# Substitutions in a minibinder against a Populus alba disease resistance protein

The target was a disease resistance N-terminal domain-containing protein from Populus alba, possibly a single domain of it: MAAELLLTFSVEESLRRMISIAAEGIGLAWGLNGQLQNLVDSLTMIQAVLRDAATRPATEDGVKRWLDKLQDVAHDAEDVLDEFEYEQKGKVCDFVSLHNPIVFRWKMGHKVKRIHGALDEILKLGGDLGFGKSL

The starting design was a 63-residue minibinder: MSEEKRRKAERLFREQEALYLAAHRERQETAASGGSLREIAGIRDVYLSAINRVDDELDRVLA

Here is the predicted structure of the unmutated complex.
Amino acid sequence: MAAELLLTFSVEESLRRMISIAAEGIGLAWGLNGQLQNLVDSLTMIQAVLRDAATRPATEDGVKRWLDKLQDVAHDAEDVLDEFEYEQKGKVCDFVSLHNPIVFRWKMGHKVKRIHGALDEILKLGGDLGFGKSL
Amino acid sequence: MSEEKRRKAERLFREQEALYLAAHRERQETAASGGSLREIAGIRDVYLSAINRVDDELDRVLA
Repeated sequence: MAAELLLTFSVEESLRRMISIAAEGIGLAWGLNGQLQNLVDSLTMIQAVLRDAATRPATEDGVKRWLDKLQDVAHDAEDVLDEFEYEQKGKVCDFVSLHNPIVFRWKMGHKVKRIHGALDEILKLGGDLGFGKSL
Repeated sequence: MSEEKRRKAERLFREQEALYLAAHRERQETAASGGSLREIAGIRDVYLSAINRVDDELDRVLA
């Protein structure tokens, strides 16, 4: 019981932070607005599903497994968004050494696309388990 | 990087952006219409073939 509550609070905190980073990037990150918007969509939906899943007994089929999978995906997504945030805030005086925004956009786009796929699988699994019916 | 490659990459990025924005709009419309979680989560799959073609071309241009 206590361990499941701590996991839920930890994941909820991660989701809130990730939504904040992604939403702050919309309109600021060249060429990533659509991907960031979709990311906020998915994270917001997962947040709602998590709140429904958290009302269920830990012994209910699939709850623990879903939460464990979500925690893994959330850690991966958080790492990608931390990298994005670092690049946004890490603007340095030496523009010459990191002057190819096309390569950055291309590589970050691949990382965000991978996260989209993982989040979609989490949402589909939650739906198959009956979580988040009021979405 | 050649000017031709740059122009092609920028065009492909615009196509990719348009696809993601269309997916976002469709998700919002489906949610507003009372769509199920499975329906909303599956909307990206509709656009995924086109997104993958654009990404494959970007990889060929920029690799």

The site was largely helical. Binder helix 1 lay along the target's W30 to S42, while helix 2 ran from a hydrophobic patch (target M45, V49 and L123) past the charged K124, D120 and K113. Both ends of the binder met the target's I102 and W106.

Every structure and effect described here was computed, and none was checked by experiment. All substitutions were in the binder.

## I40V + D45E + D55G + L58Y

This variant scored far below the starting design, the first running best. On helix 2, V40 still touched target M45 and E45 kept the salt bridge to target K124. Y58 gained contact with target I102 and W106, both of which binder F13 lost. G55 gave up the salt bridge to target K113, and glycine tends to weaken helices. Either disturbance could have contributed.

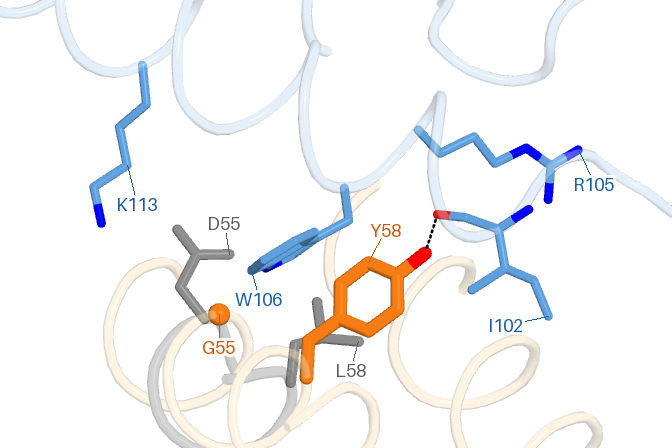
L58Y and D55G are shown near target I102, R105, W106 and K113, with old side chains gray, new ones orange and target residues blue. These views use one predicted model apiece and draw its polar contacts as dashes; a bond that most other predictions lack is treated as absent in the text.

## F13D + H24Y + R44W + A63L

Computed binding stayed about level. On helix 1, D13 traded the ring's packing against target W30 and W106 for a salt bridge to R105, and Y24 lost the hydrogen bond to target D41 but lay against Q37 and N38. W44 covered target K113 and H116, and the terminal L63 reached target W106. Gains and losses may have cancelled.

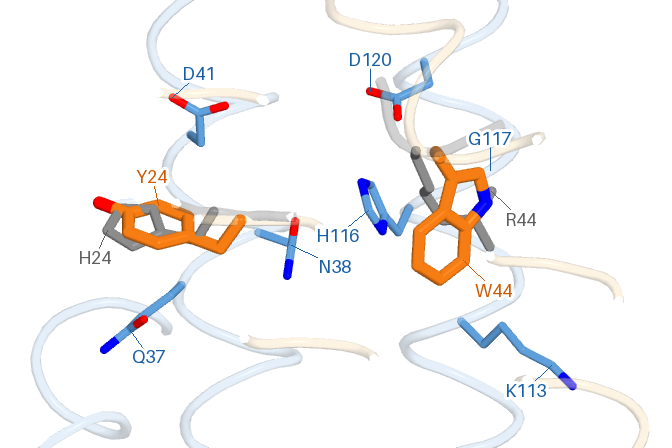
R44W and H24Y are shown with target Q37, N38, D41, K113 and H116.

## Q16W + L37D + D45G + L62R

Together these were expected to hurt badly. The variant had no reliable placement on the target, so only the old contacts offer clues. L37D and L62R put charges where leucines had met hydrophobic patches at opposite ends of the site. Q16W and D45G removed the partners of target R105 and K124.

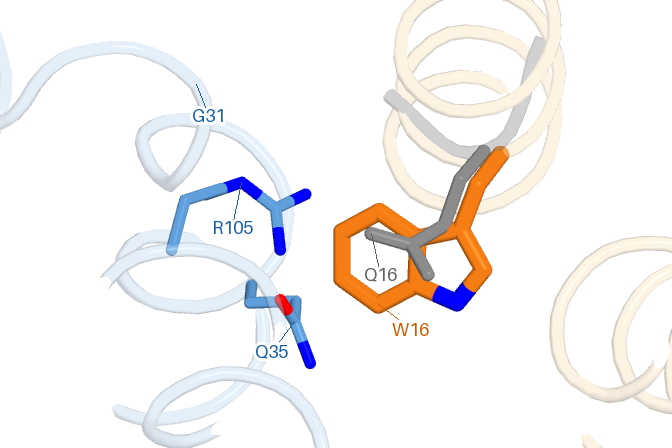
Q16W is shown near target G31, Q35 and R105, with the variant laid onto the earlier design's pose.

## Q28M

The variant scored level with the running best. Glutamine and methionine alike only grazed target D41 from helix 1, so the extra hydrophobicity apparently found little to bury.

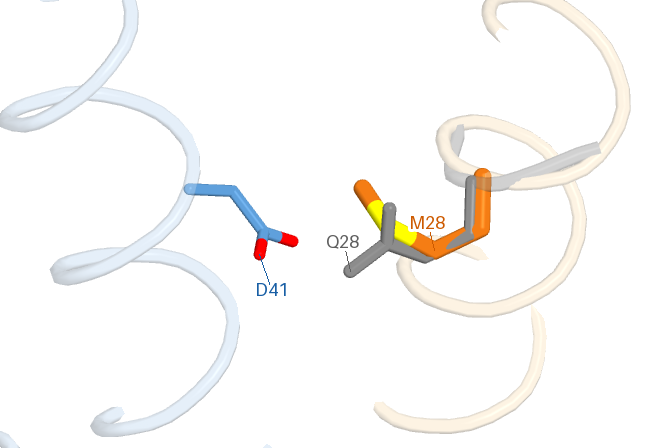
Q28M is shown beside target D41.

## D59Y

Predicted binding hardly moved. Near the end of helix 2, D59 had hydrogen-bonded to target W106 and H110. Tyrosine lost those bonds but still rested against W106, now joined by binder L58. Nonpolar contact may have made up for the polar bonds.

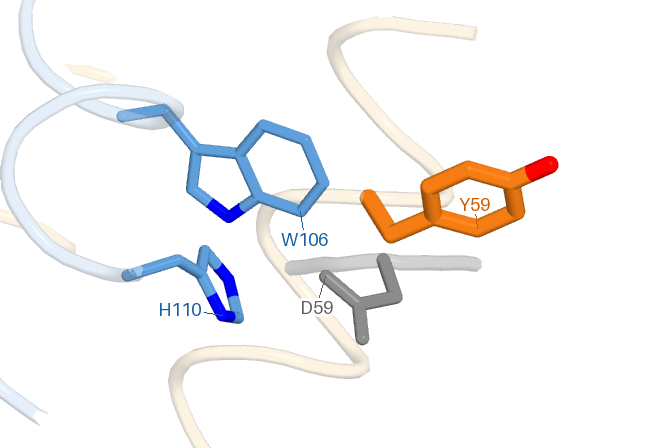
D59Y is shown with target W106 and H110.

## E17D + Y20N + G42N + E57R

This combination was expected neither to help nor to hurt. The shorter D17 hydrogen-bonded to the backbone of target N33 and G34. N20 preserved the tyrosine's contacts with target G34, Q35 and N38, suggesting that the ring was not essential. On helix 2, N42 added a hydrogen bond to target K124, while position 57 stayed off the interface.

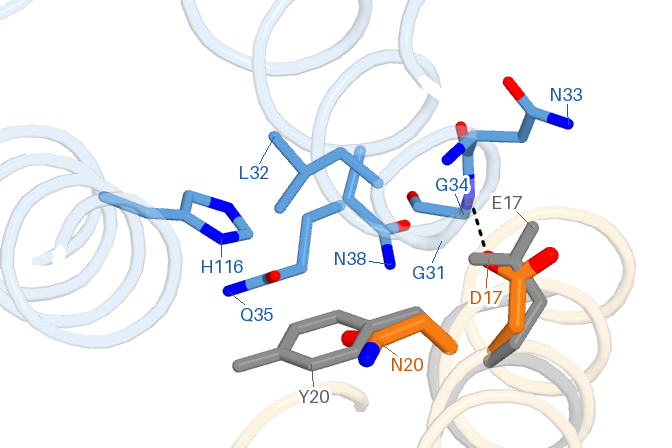
E17D and Y20N are shown along target G31 to Q35 and N38.

## E10A + A41Y + D55N + D59V

Computed binding went down sharply. The small A41 had sat against target L123 and K124. Tyrosine there contacted D120 and K124 instead, and binder D45 lost its salt bridge to K124, which suggests crowding. N55 could not keep the salt bridge to target K113, V59 lacked the hydrogen bonds to target W106 and H110, and A10 gave up a marginal contact with target I102. No single cause was isolated.

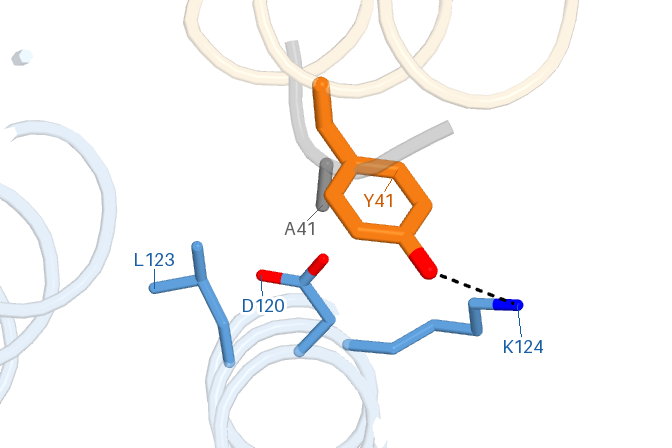
A41Y is shown with target D120, L123 and K124.

## R44Y

This variant scored above the starting design and became the running best. In the middle of helix 2, tyrosine lay against target H116, as arginine had. Elsewhere, binder Y20 gained a hydrogen bond to target Q35, and binder R38 and D55 came against target K124 and H110. An aromatic ring can pair well with histidine, but the unchanged local contact leaves the gain largely unexplained.

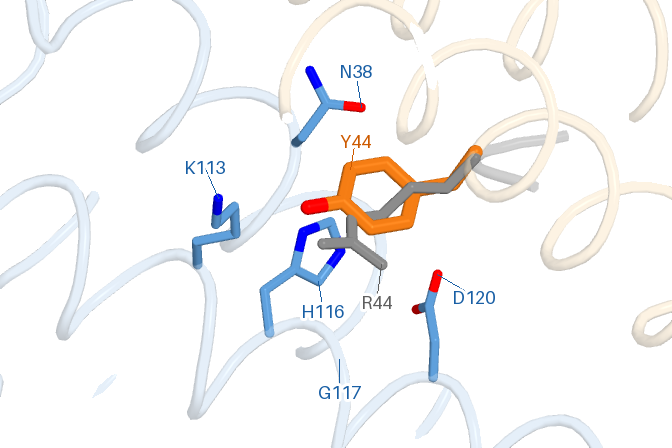
R44Y is shown with target K113, H116, G117 and D120.

## F13L + Y20T + R27E + L37P

The variant scored far below the running best. The binder docked differently, with L13 at target N100, T20 at target I102 and W106, and E27 at target W106 and H110. R27 had formed a salt bridge with target D120, which glutamate would repel. Proline, a poor helix residue, lost the leucine's contact with target V49 and L135. Either could plausibly have unseated the original pose.

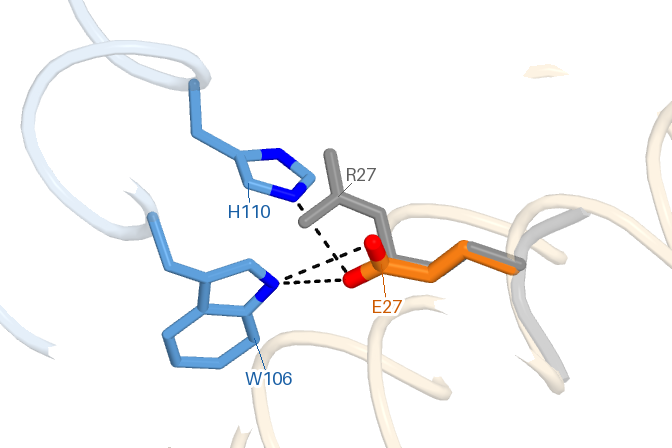
R27E is shown near target W106 and H110, with the old binder laid onto the new pose.

## H24E + R27V + Y44L + L48Q

Computed binding fell steeply, and no trustworthy pose emerged. H24E placed an acid where histidine had bonded to target D41, and R27V removed the polar links to target N38, S42 and D120. Y44L and L48Q altered the residues lying against target H116 and K113. A poorer match to the target's acidic residues is a plausible cause, though unproven.

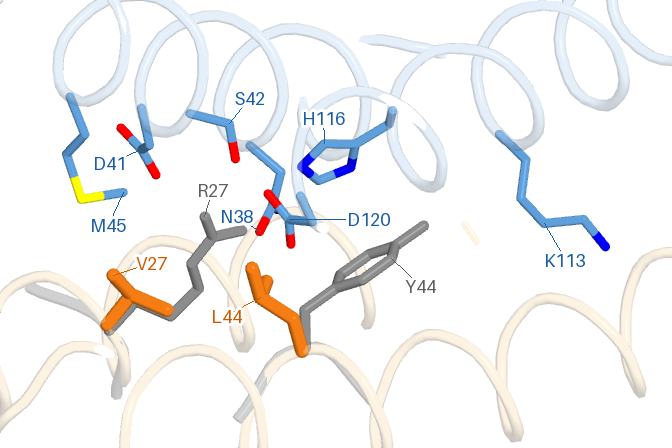
R27V and Y44L are shown near target N38, S42, H116 and D120, with the variant laid onto the earlier design's pose.

## A23M + L37V + G42S + Y44R

Computed binding went up, and this variant became the running best. M23 reached target N38, which alanine had only brushed. V37 met target M45, V49, L123 and G127, where leucine in the previous running best had met V49 and L135, so the shorter side chain may have seated better. The restored R44 lay on target H116 and G117 and hydrogen-bonded to the backbone of K113. S42 stayed marginal to target K124, though serine may have steadied helix 2 relative to glycine. The gain belonged to the set as a whole.

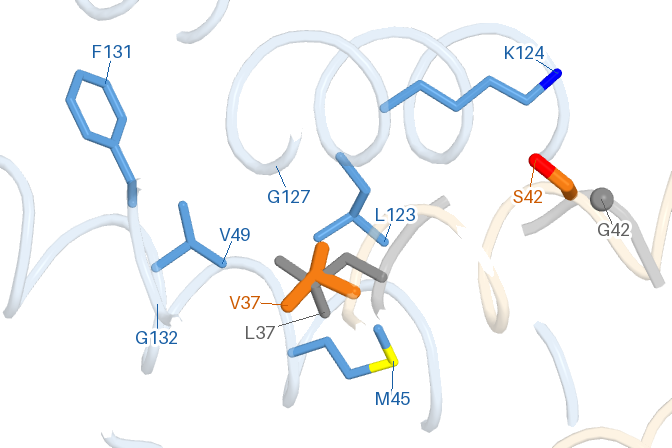
L37V and G42S are shown with target M45, V49, L123, K124 and G127.

## L21K

Lysine scored about the same as leucine. It loosened a contact between helix 1 and target G34 and only skimmed target Q37, suggesting that this position contributed little.

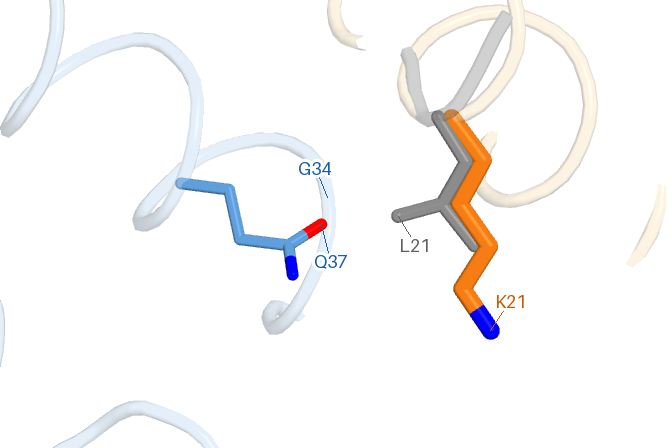
L21K is shown beside target G34 and Q37.

## S42N

No appreciable effect was predicted. Asparagine, like serine, only grazed target K124, and the hydrogen bond seen in the earlier N42 variant did not recur.

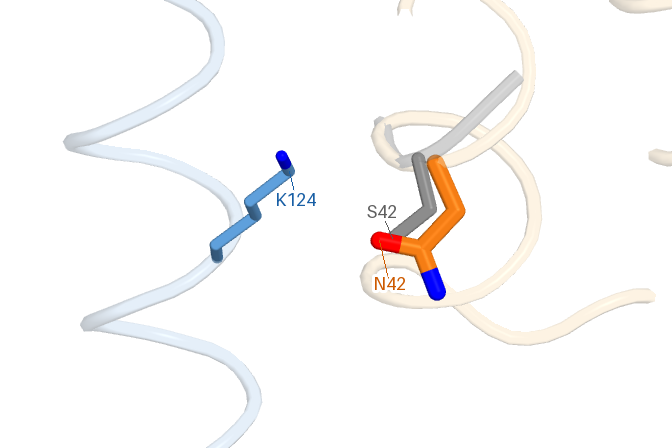
S42N is shown beside target K124.

## E17Q

Computed binding held steady. Glutamine kept the hydrogen bond to the backbone of target G34 and exchanged the one to N33 for bonds to G31 and Q35. This stretch seemed to need a polar partner, with charge optional.

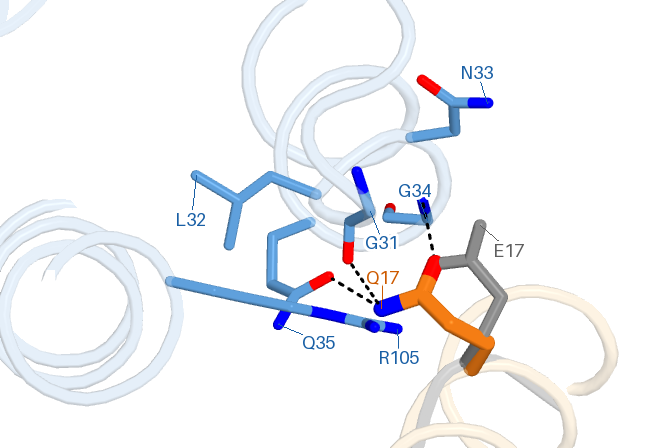
E17Q is shown with target G31 to Q35 and R105.

## R38A

This variant scored on a par with the running best. Alanine gave up both the salt bridge to target D128 and the contact with K124, which binder A41 picked up. The bridge, at the edge of the site, was apparently dispensable, as solvent-exposed charge pairs often are.

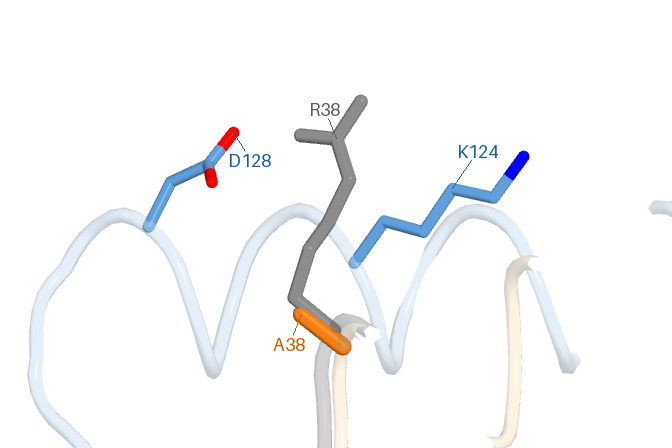
R38A is shown with target K124 and D128.

## R6V + A9F + N52E + D55W

Predicted binding was essentially unchanged. V6 stayed on target I102, and F9 covered I102 and W106, while binder F13 lost I102 and W30. W55 spread over target W106, G109, H110 and K113, and the salt bridge to K113 passed to E52. That handover may explain why losing D55 was tolerated here.

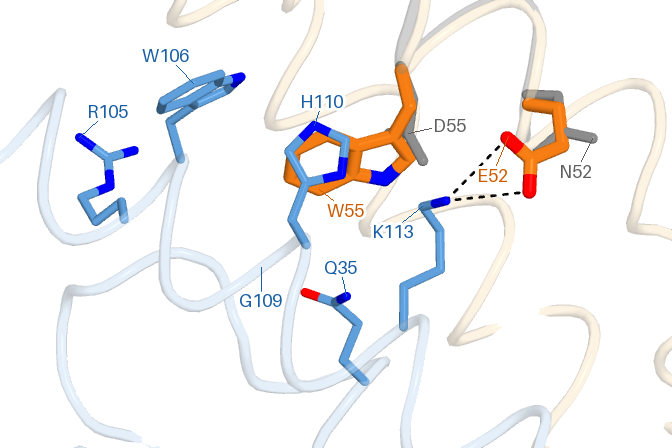
D55W and N52E are shown with target W106, G109, H110 and K113.

## E10D + R14L + E17D + A63Q

The variant scored much like the running best. D10 kept contact with target W30 but lost I102, and L14 newly touched W30. D17 retained the hydrogen bonds to the backbone of target N33 and G34, while Q63 stayed marginal to target W106. The added hydrophobic contact brought no net gain in this combination.

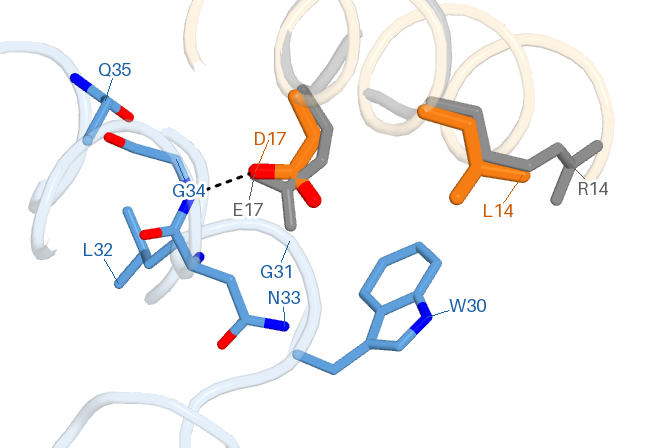
E17D and R14L are shown along target W30 to Q35.

## The resulting design

The overall best came from A23M + L37V + G42S + Y44R: MSEEKRRKAERLFREQEALYLAMHRERQETAASGGSVREIASIRDVYLSAINRVDDELDRVLA

It scored far above the start and had a confidently predicted interface. With position 44 back to arginine, its net substitutions were A23M + L37V + G42S.

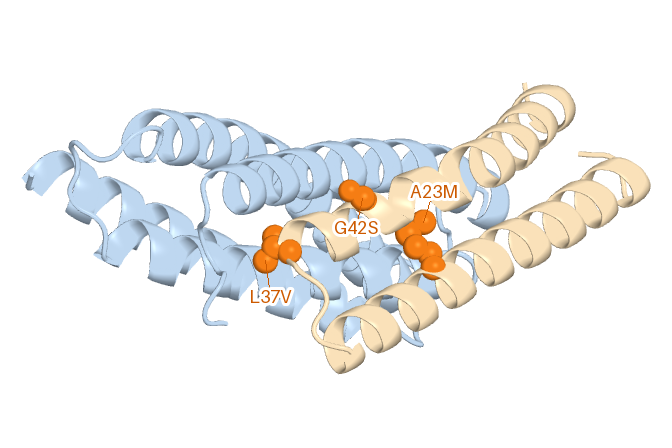
The final complex is shown with the target pale blue, the binder pale orange and side chains that differ from the start as orange spheres.

## What this target wants from a binder

The predictions favored hydrophobic contact at both ends of the site, with matched polar groups between. Binder V37, I40 and a small A41 covered the patch around target M45, V49 and L123. Binder F13 and L62 covered target I102 and W106, although D13 was tolerated in one combination.

In the middle, the favored design had M23 against target N38, H24 bonded to target D41, and R27 paired with target D120. Binder position 44 accepted arginine or an aromatic ring against target H116. Acids at binder position 45 and at 52 or 55 matched target K124 and K113, and position 17 suited a hydrogen-bonding side chain. Single substitutions at binder positions 21, 28, 38, 42 and 59 made little predicted difference.

The large predicted losses all came from combined substitutions, so the cautions are inferences. The predictions argued against aspartate or proline at binder position 37, a bulky ring at 41, arginine at 62, an acid at 24, replacing R27, introducing glycine into helix 2, and leaving target K113 without an acidic partner.